Substitutions in a minibinder against the immunity protein Imm1

The starting design was a 74-residue minibinder with three helices, modelled with its second and third helices lying against the immunity protein Imm1 from Actinopolymorpha. Every structure and binding outcome here came from computation, with nothing measured in the lab.

Target sequence: MSTSVCRRPFVLDDDADEVAVIAAHEEGLRVLRGALRRVWVDVITDLPWPAQVQGAVRALGQLAERRHCGQVDIEVDVDDDEQFELVVAVSPFTIGVEGRSETDEEIYSASDNGRGLWLALTPAEEADFRRRLTERGAEPNAVTYQPPRRRR

Starting binder sequence: MRFGSEDMTEEEIREEIDRRAEEARKLIEENVKSPEKRELLFIVVDKQQQKGYERGYGDPSFSGLFELFKRMGQ

The two are predicted to dock like this:
Amino acid sequence: MSTSVCRRPFVLDDDADEVAVIAAHEEGLRVLRGALRRVWVDVITDLPWPAQVQGAVRALGQLAERRHCGQVDIEVDVDDDEQFELVVAVSPFTIGVEGRSETDEEIYSASDNGRGLWLALTPAEEADFRRRLTERGAEPNAVTYQPPRRRR
Amino acid sequence: MRFGSEDMTEEEIREEIDRRAEEARKLIEENVKSPEKRELLFIVVDKQQQKGYERGYGDPSFSGLFELFKRMGQ
């Protein structure tokens, strides 16, 4: 039996405030870190990033240069704490982050300058995520389950 | 991603994804002068369009990105 516990999709609410947006991105990545195997980030370094993440943006740009990859689809090493934290820092402000599991399923997707967040959580991950959001002061409804399509 | 999943057919979702992607490309053309930057942003739009097709909804708007451009480019 191919048996991972099913993941359900969750999305960031359109009206989430900045505290909730940042918390959802950061804690979503942290909750999923054990399941993430490959992570890519899009960092076009001369776009107008907020001041607080410009250092992280520069570091990711330098990583891309060292690997001779472009500024789109910069792959980071999830097991390297420093690289992982760079992605955590930029995710709420990025045009793209993609994270995939060991089975090559997308489980984390950030976009649209932080307003697009989609993540696929197991029940255990969801419980952990909700706890982390509460600890960060995020509204309970900042991230909601995206139900399956209904026939119309 | 709030559009699509409850009240739209698969065809309507796909058409909306396409419309949003084309709108984003137009905004990139209008607001980004560097050809190299436009090409990078077009790649990002193409990736997000494909993700929308794969998920059946949830294509992100690009309005957040272009509000950022507006705040800076003025």

On binder helix 2, L40, L41 and V44 covered a hydrophobic patch formed by target I44, V72 and I95. Further along, binder K47 paired with target D42 and D73, while binder K51 and R55 met the acidic surface around target E98 and E106. Helix 3 offered its backbone to target D112 and rested against target L47 and P48.

The first candidate was L41N+K51E+R55E, and my guess from the prediction is that it greatly weakened binding. Binder L41 had rested on target I44, and binder K51 and R55 had formed salt bridges in the target's E98 and E106 patch. The variant could not be placed reliably, but putting glutamates opposite glutamates plausibly turned attraction into repulsion. The start remained the working design.

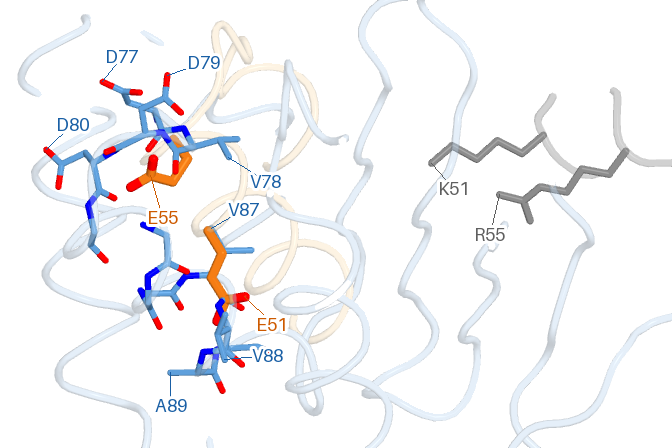
R55E and K51E with the variant laid onto the earlier pose, showing old side chains in gray, new ones in orange, and target residues including D77, D81 and E85 in blue. Here and below, any dashes link polar atoms that lie close in one sampled model; the text follows the consensus of the predictions, so the two can differ.

For the E6D+L65P+F69S variant, predicted affinity held about steady, and I use "working design" for the best so far, which was still the start. Proline lacks a backbone NH, consistent with binder position 65 losing its hydrogen bond to target D112. Binder position 6 only grazed the target's arginine-rich tail, and position 69 had no lasting contact either way.

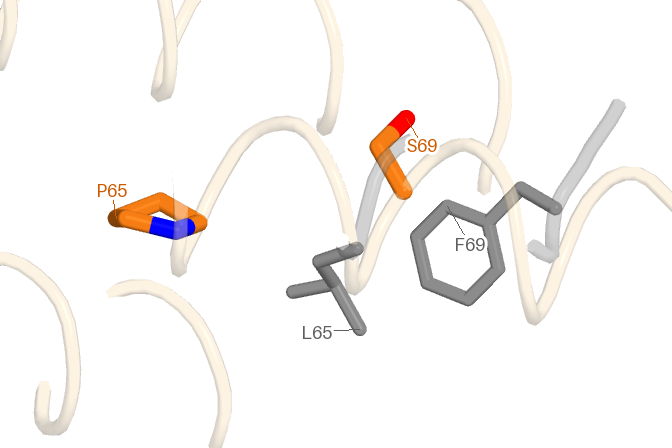
L65P and F69S with the old binder laid onto the new pose, and no target residue near enough to draw.

K47Y+G64R+L68H probably impaired binding, going by the model, and was dropped. Tyrosine removed the charge that binder K47 had offered target D42 and D73. Arginine added bulk where the binder backbone met target D112, and histidine replaced a leucine lying on target P48. No dependable pose emerged to help separate these effects.

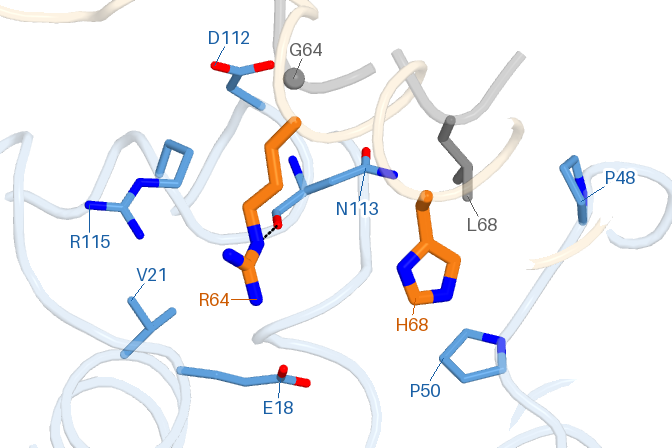
G64R and L68H with target residues including P48, D112, N113 and R115.

With E6G+L41K+R55A, predicted binding suffered badly, and the start was kept. The variant's placement was uncertain, so only the old contacts offered clues. Lysine put a charge where binder L41 had covered target I44. Alanine could not reproduce what binder R55 had done: pair with target E106, hydrogen bond to target S109 and lie against target W118.

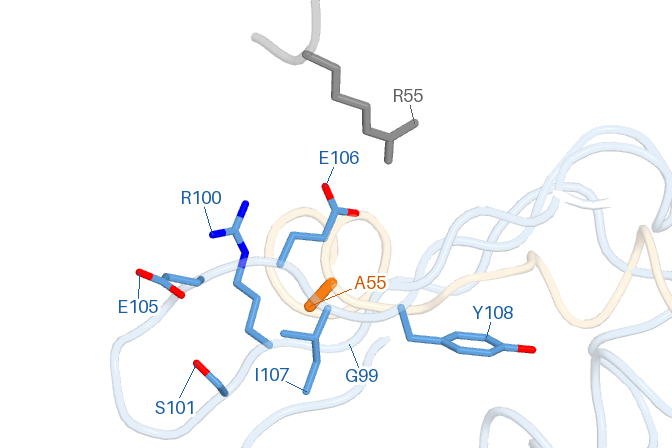
R55A with the variant laid onto the earlier pose, beside target residues including E105, E106 and Y108.

My reading is that V44Y+F69Y left predicted binding about unchanged, and it was not kept. Binder V44 had sat against target D42 and I95, whereas tyrosine touched target I95 and S111 and hydrogen bonded to the target backbone at I95 and D112. Binder Y69 just reached target L47. The pose shifted, with binder E10 gaining a salt bridge to target R151 and binder K47 losing its bridge to target D42, so gains and losses may have cancelled.

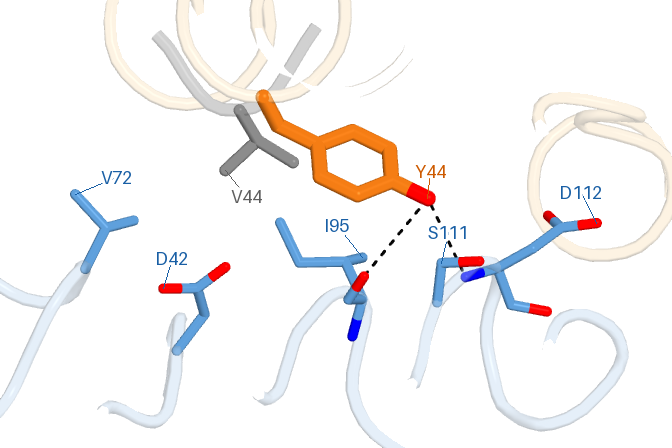
V44Y among target D42, V72, I95, S111 and D112.

For E10D+K37I, computed affinity improved, and this became the working design. On helix 1, binder E10 had only brushed target R149, but the shorter aspartate lay against target R152 and hydrogen bonded to its backbone. Binder position 37 traded a salt bridge with target D46 for light contact with target I44, D46 and L47, a partly hydrophobic spot that could suit isoleucine. Binder R71 also gained a hydrogen bond to the backbone of target P48. Neither substitution was tested alone.

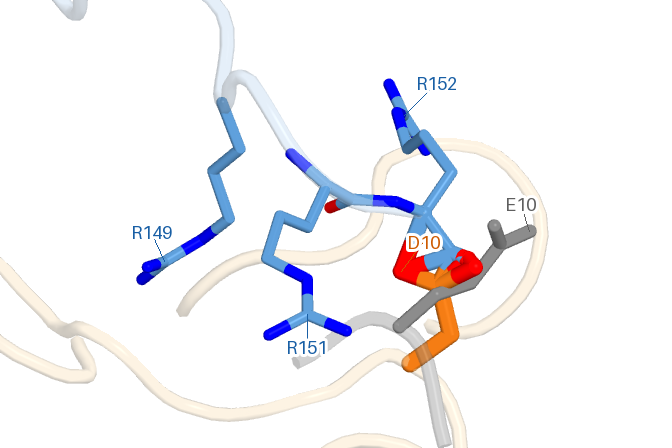
E10D beside target R149, R151 and R152.

D59K+L65M probably made little difference to modelled binding and was not carried forward. Binder position 59 exchanged a hydrogen bond to target S111 for glancing contact around target W118. Methionine at binder position 65 kept the backbone bond to target D112 but lost leucine's contact with target I95. Closer packing of binder I37 against target I44 and D46 may have compensated.

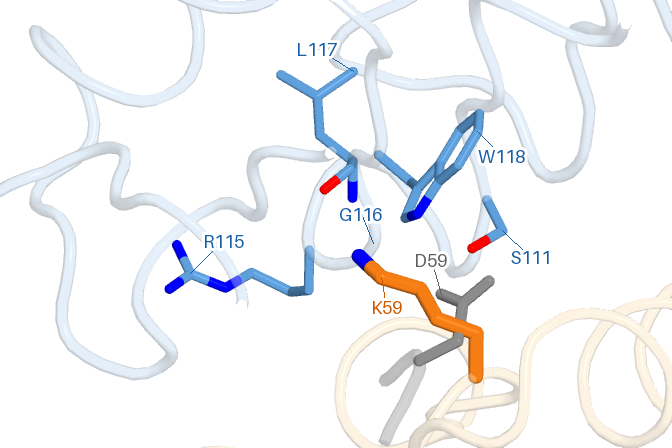
D59K near target S111, R115, G116, L117 and W118.

As for K51H+S61H, predicted binding suffered, and the pair was discarded. Binder K51 had formed salt bridges with target E98 and E106, which histidine scarcely reached. Binder position 61 stayed on the fringe near target D112. Histidine is shorter than lysine and mostly uncharged, which made the lost charge pairing the likelier cause.

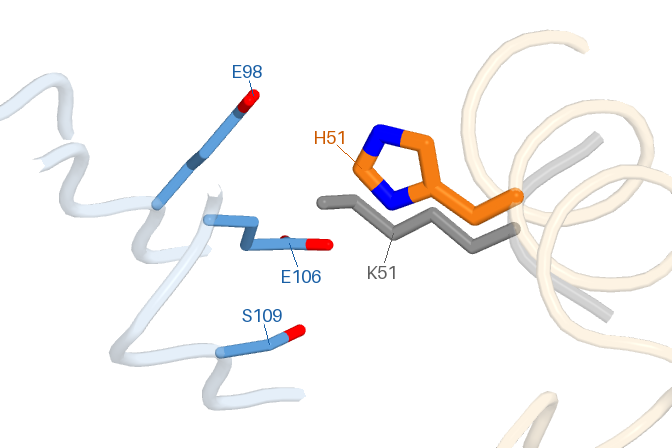
K51H facing target E98, E106 and S109.

My guess from the model is that Q48H+D59N+S63D strengthened binding, and all three joined the working design. Binder Q48 had been making only faint contacts, whereas histidine hydrogen bonded to the backbone of target I95 and settled against target S111. Binder N59 lost the aspartate's hydrogen bond to that serine, and binder D63 kept a backbone bond to target D112. The histidine was the most visible gain, though an aspartate near the start of helix 3 could also have stabilized that helix.

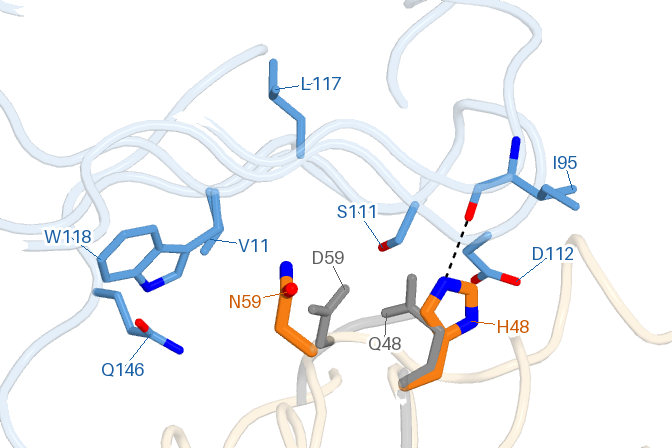
Q48H and D59N with target residues including V11, I95, S111 and D112.

F3S+V44L+G64N probably impaired binding severely, as computed, and was rejected. The contacts did not explain it: binder L44 added target D42 to its neighbours, and binder N64 kept the backbone bond to target D112 while adding contacts there and at target R115. Replacing glycine may have strained the backbone, or binder F3 may have supported the fold without touching the target.

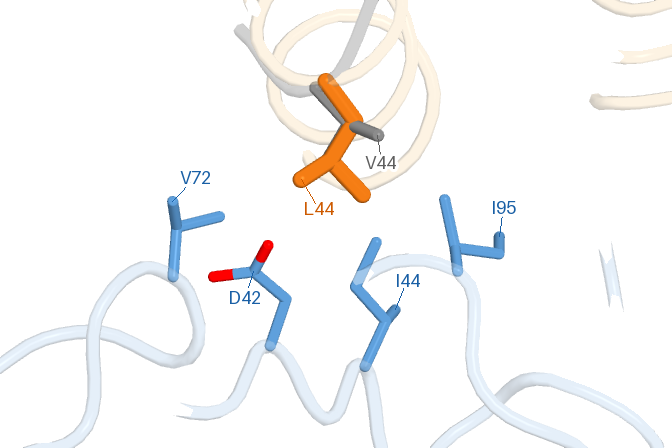
V44L against target D42, I44, V72 and I95.

Turning to D7N+D10G+F62P, predicted binding suffered heavily, so the working design stood. Binder D10 had been forming salt bridges with target R149 and R151 and holding the backbone of target R152. Glycine, with no carboxylate, merely skimmed target R150. Binder position 7 stayed out of contact, while proline at 62 may have disturbed helix 3, where binder D63 lost its backbone bond to target D112.

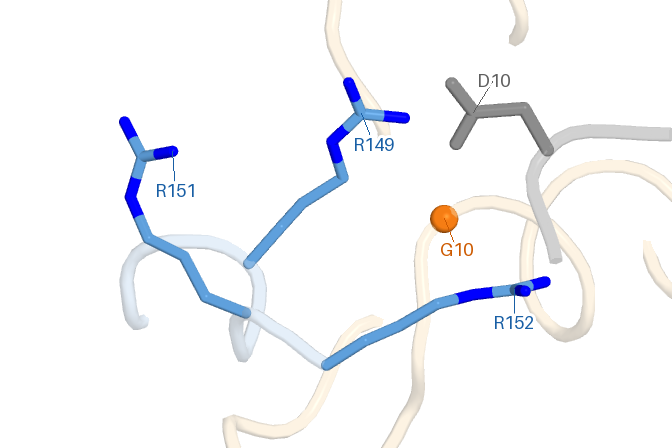
D10G beside target R149, R151 and R152.

For the R2E+L68F+M72I variant, expected affinity declined sharply, and it was set aside. Binder position 68 switched from target P48 to L47, while binder I72 stayed on target P48 as methionine had. Binder E2 lost arginine's slight contact with target D14. Repulsion there or an awkward fit for the aromatic ring was possible, but the contact changes were small for such a drop.

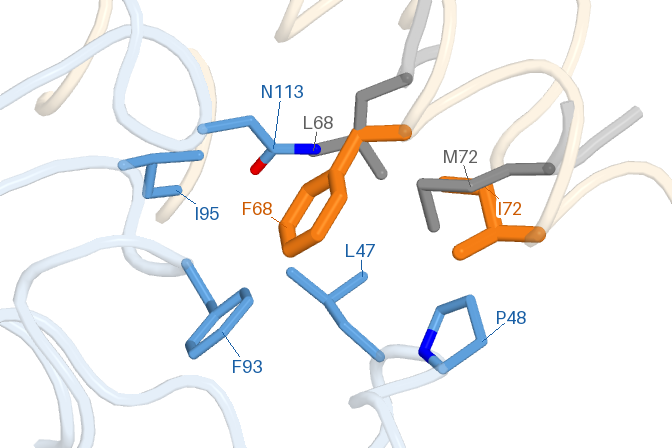
L68F and M72I with target L47, P48, F93, I95 and N113.

I43L+F62H probably did great harm to modelled binding and was not retained. Binder position 43 lost a marginal contact with target V72, and binder position 62 hardly touched target D112 before or after. Elsewhere, binder R55 came off target W118, and binder D63 lost its backbone bond to target D112, as it had alongside F62P. I suspect that F62 helped position helix 3 from within the binder.

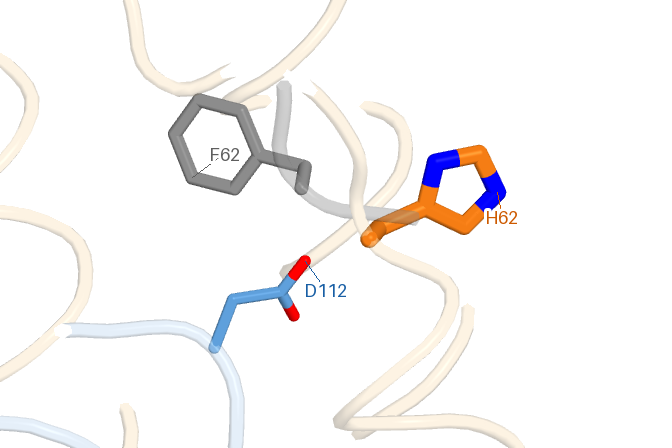
F62H near target D112.

In the case of F3E+M8E+L65F, computed binding fell steeply, leaving the working design unchanged. Binder F65 added contact with target I95 and kept its backbone bond to target D112. Binder E8 gained a salt bridge to target R149, but the pose moved and binder D10 lost its own bridge to that arginine. The acids may have competed, and removing binder F3, still out of contact, may have cost internal packing.

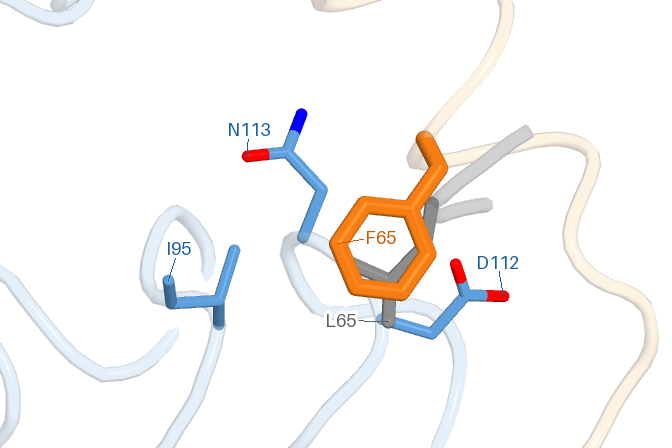
L65F beside target I95, D112 and N113.

My reading is that L40V+K47H+H48S greatly weakened predicted binding, and it went no further. Binder V40 still reached target I44 and V72, but binder H47 and S48 both fell out of contact. That removed the salt bridges to target D42 and D73, the hydrogen bond to target I95 and the packing against target S111. Lost reach and charge seemed the simplest explanation.

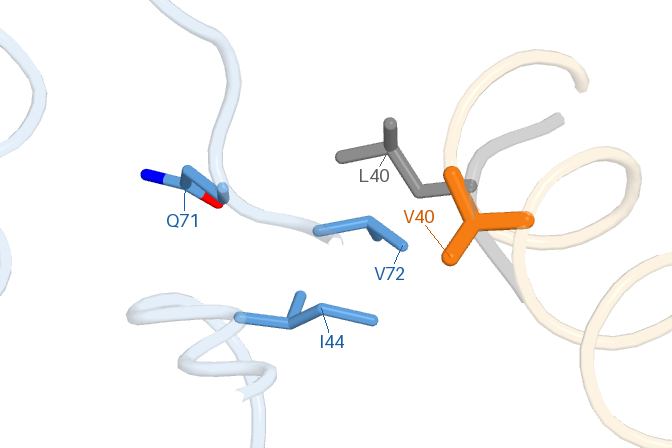
L40V against target I44, Q71 and V72.

For D10E+H48E+G64S, modelled affinity declined, and the candidate was dropped. Binder E10 kept the salt bridge to target R149 but let go of target R151 and R152, suggesting that length mattered as well as charge. Binder E48 only grazed target I95 and S111, where histidine had been well seated. Binder S64 retained the backbone bond to target D112 and added some packing there.

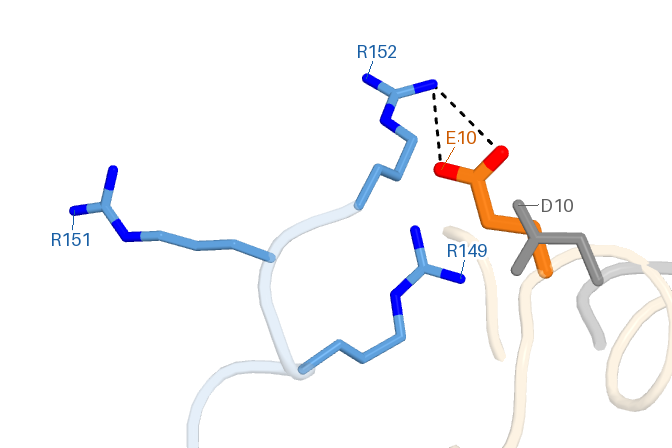
D10E beside target R149, R151 and R152.

M1Y+L41R probably impaired binding by a wide margin, according to the prediction, and was not adopted. Binder Y1 made only passing contact with target D14. Binder R41 gave up target I44 for a salt bridge with target D46, and neighbouring binder L40 lost its hold on target I44 and V72. The new charge pair apparently could not replace that hydrophobic packing.

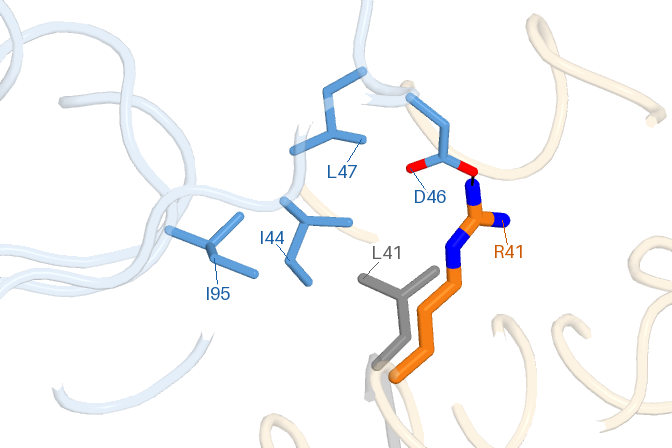
L41R among target I44, D46, L47 and I95.

On the matter of S5Y+R20K+G52A, predicted binding improved, and the working design took on all three. None of these positions had lasting target contact before or after, so any effect was presumably indirect, perhaps through alanine steadying helix 2. Binder Y57 gained contact with target R149 and a hydrogen bond to the backbone of target R150. Binder H48 moved from target I95 and S111 to D112, and binder D63 lost its backbone bond there, so that bond was evidently dispensable.

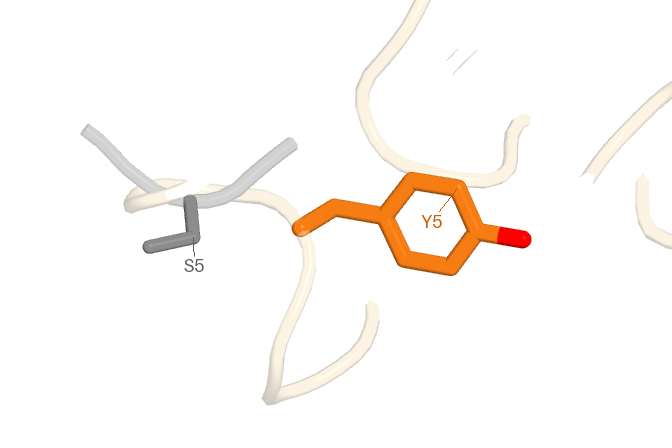
S5Y, with no target residue near enough to draw.

That candidate was the best overall, carrying S5Y+E10D+R20K+K37I+Q48H+G52A+D59N+S63D. It was predicted to bind far better than the start, with a confidently modelled interface.

Final binder sequence: MRFGYEDMTDEEIREEIDRKAEEARKLIEENVKSPEIRELLFIVVDKHQQKAYERGYGNPSFDGLFELFKRMGQ

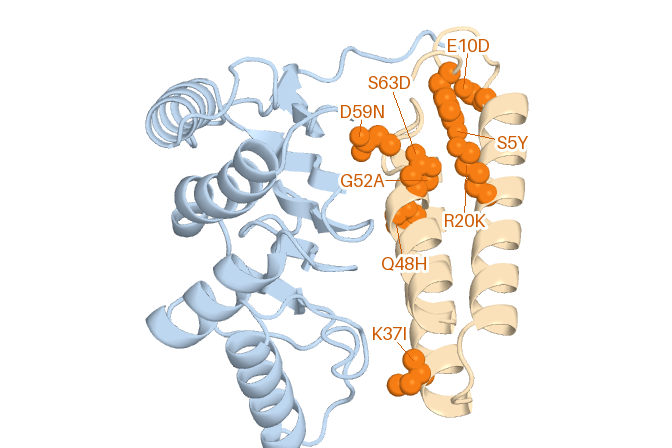
The whole final complex, with the target in pale blue, the binder in pale orange and side chains that differ from the start as orange spheres.

The predictions favored a binder whose helix 2 was hydrophobic at one end and positively charged at the other. Binder I37, L40, L41 and V44 covered target I44, V72 and I95, while binder K47, K51 and R55 supplied long, basic side chains for target D42, D73, E98 and E106. They also favored histidine at binder position 48, and binder D10 and Y57 against the target's arginine-rich tail. On helix 3, the preferred arrangement had the backbone of binder G64 and L65 meeting target D112, with aliphatic binder L68 and M72 around target P48.

Candidates fared worse whenever they made binder L41 polar or charged, removed the positive charge at 47, 51 or 55, enlarged G64, or replaced D10, H48 or L68. The same held for replacing binder F3 or F62, despite their scant target contact. Because substitutions always came in groups, these were patterns across candidates and did not isolate any one residue. Binder positions 59 and 69 appeared more forgiving, and the predictions generally favored preserving the hydrophobic patch and established charge pairs over trading them for new contacts.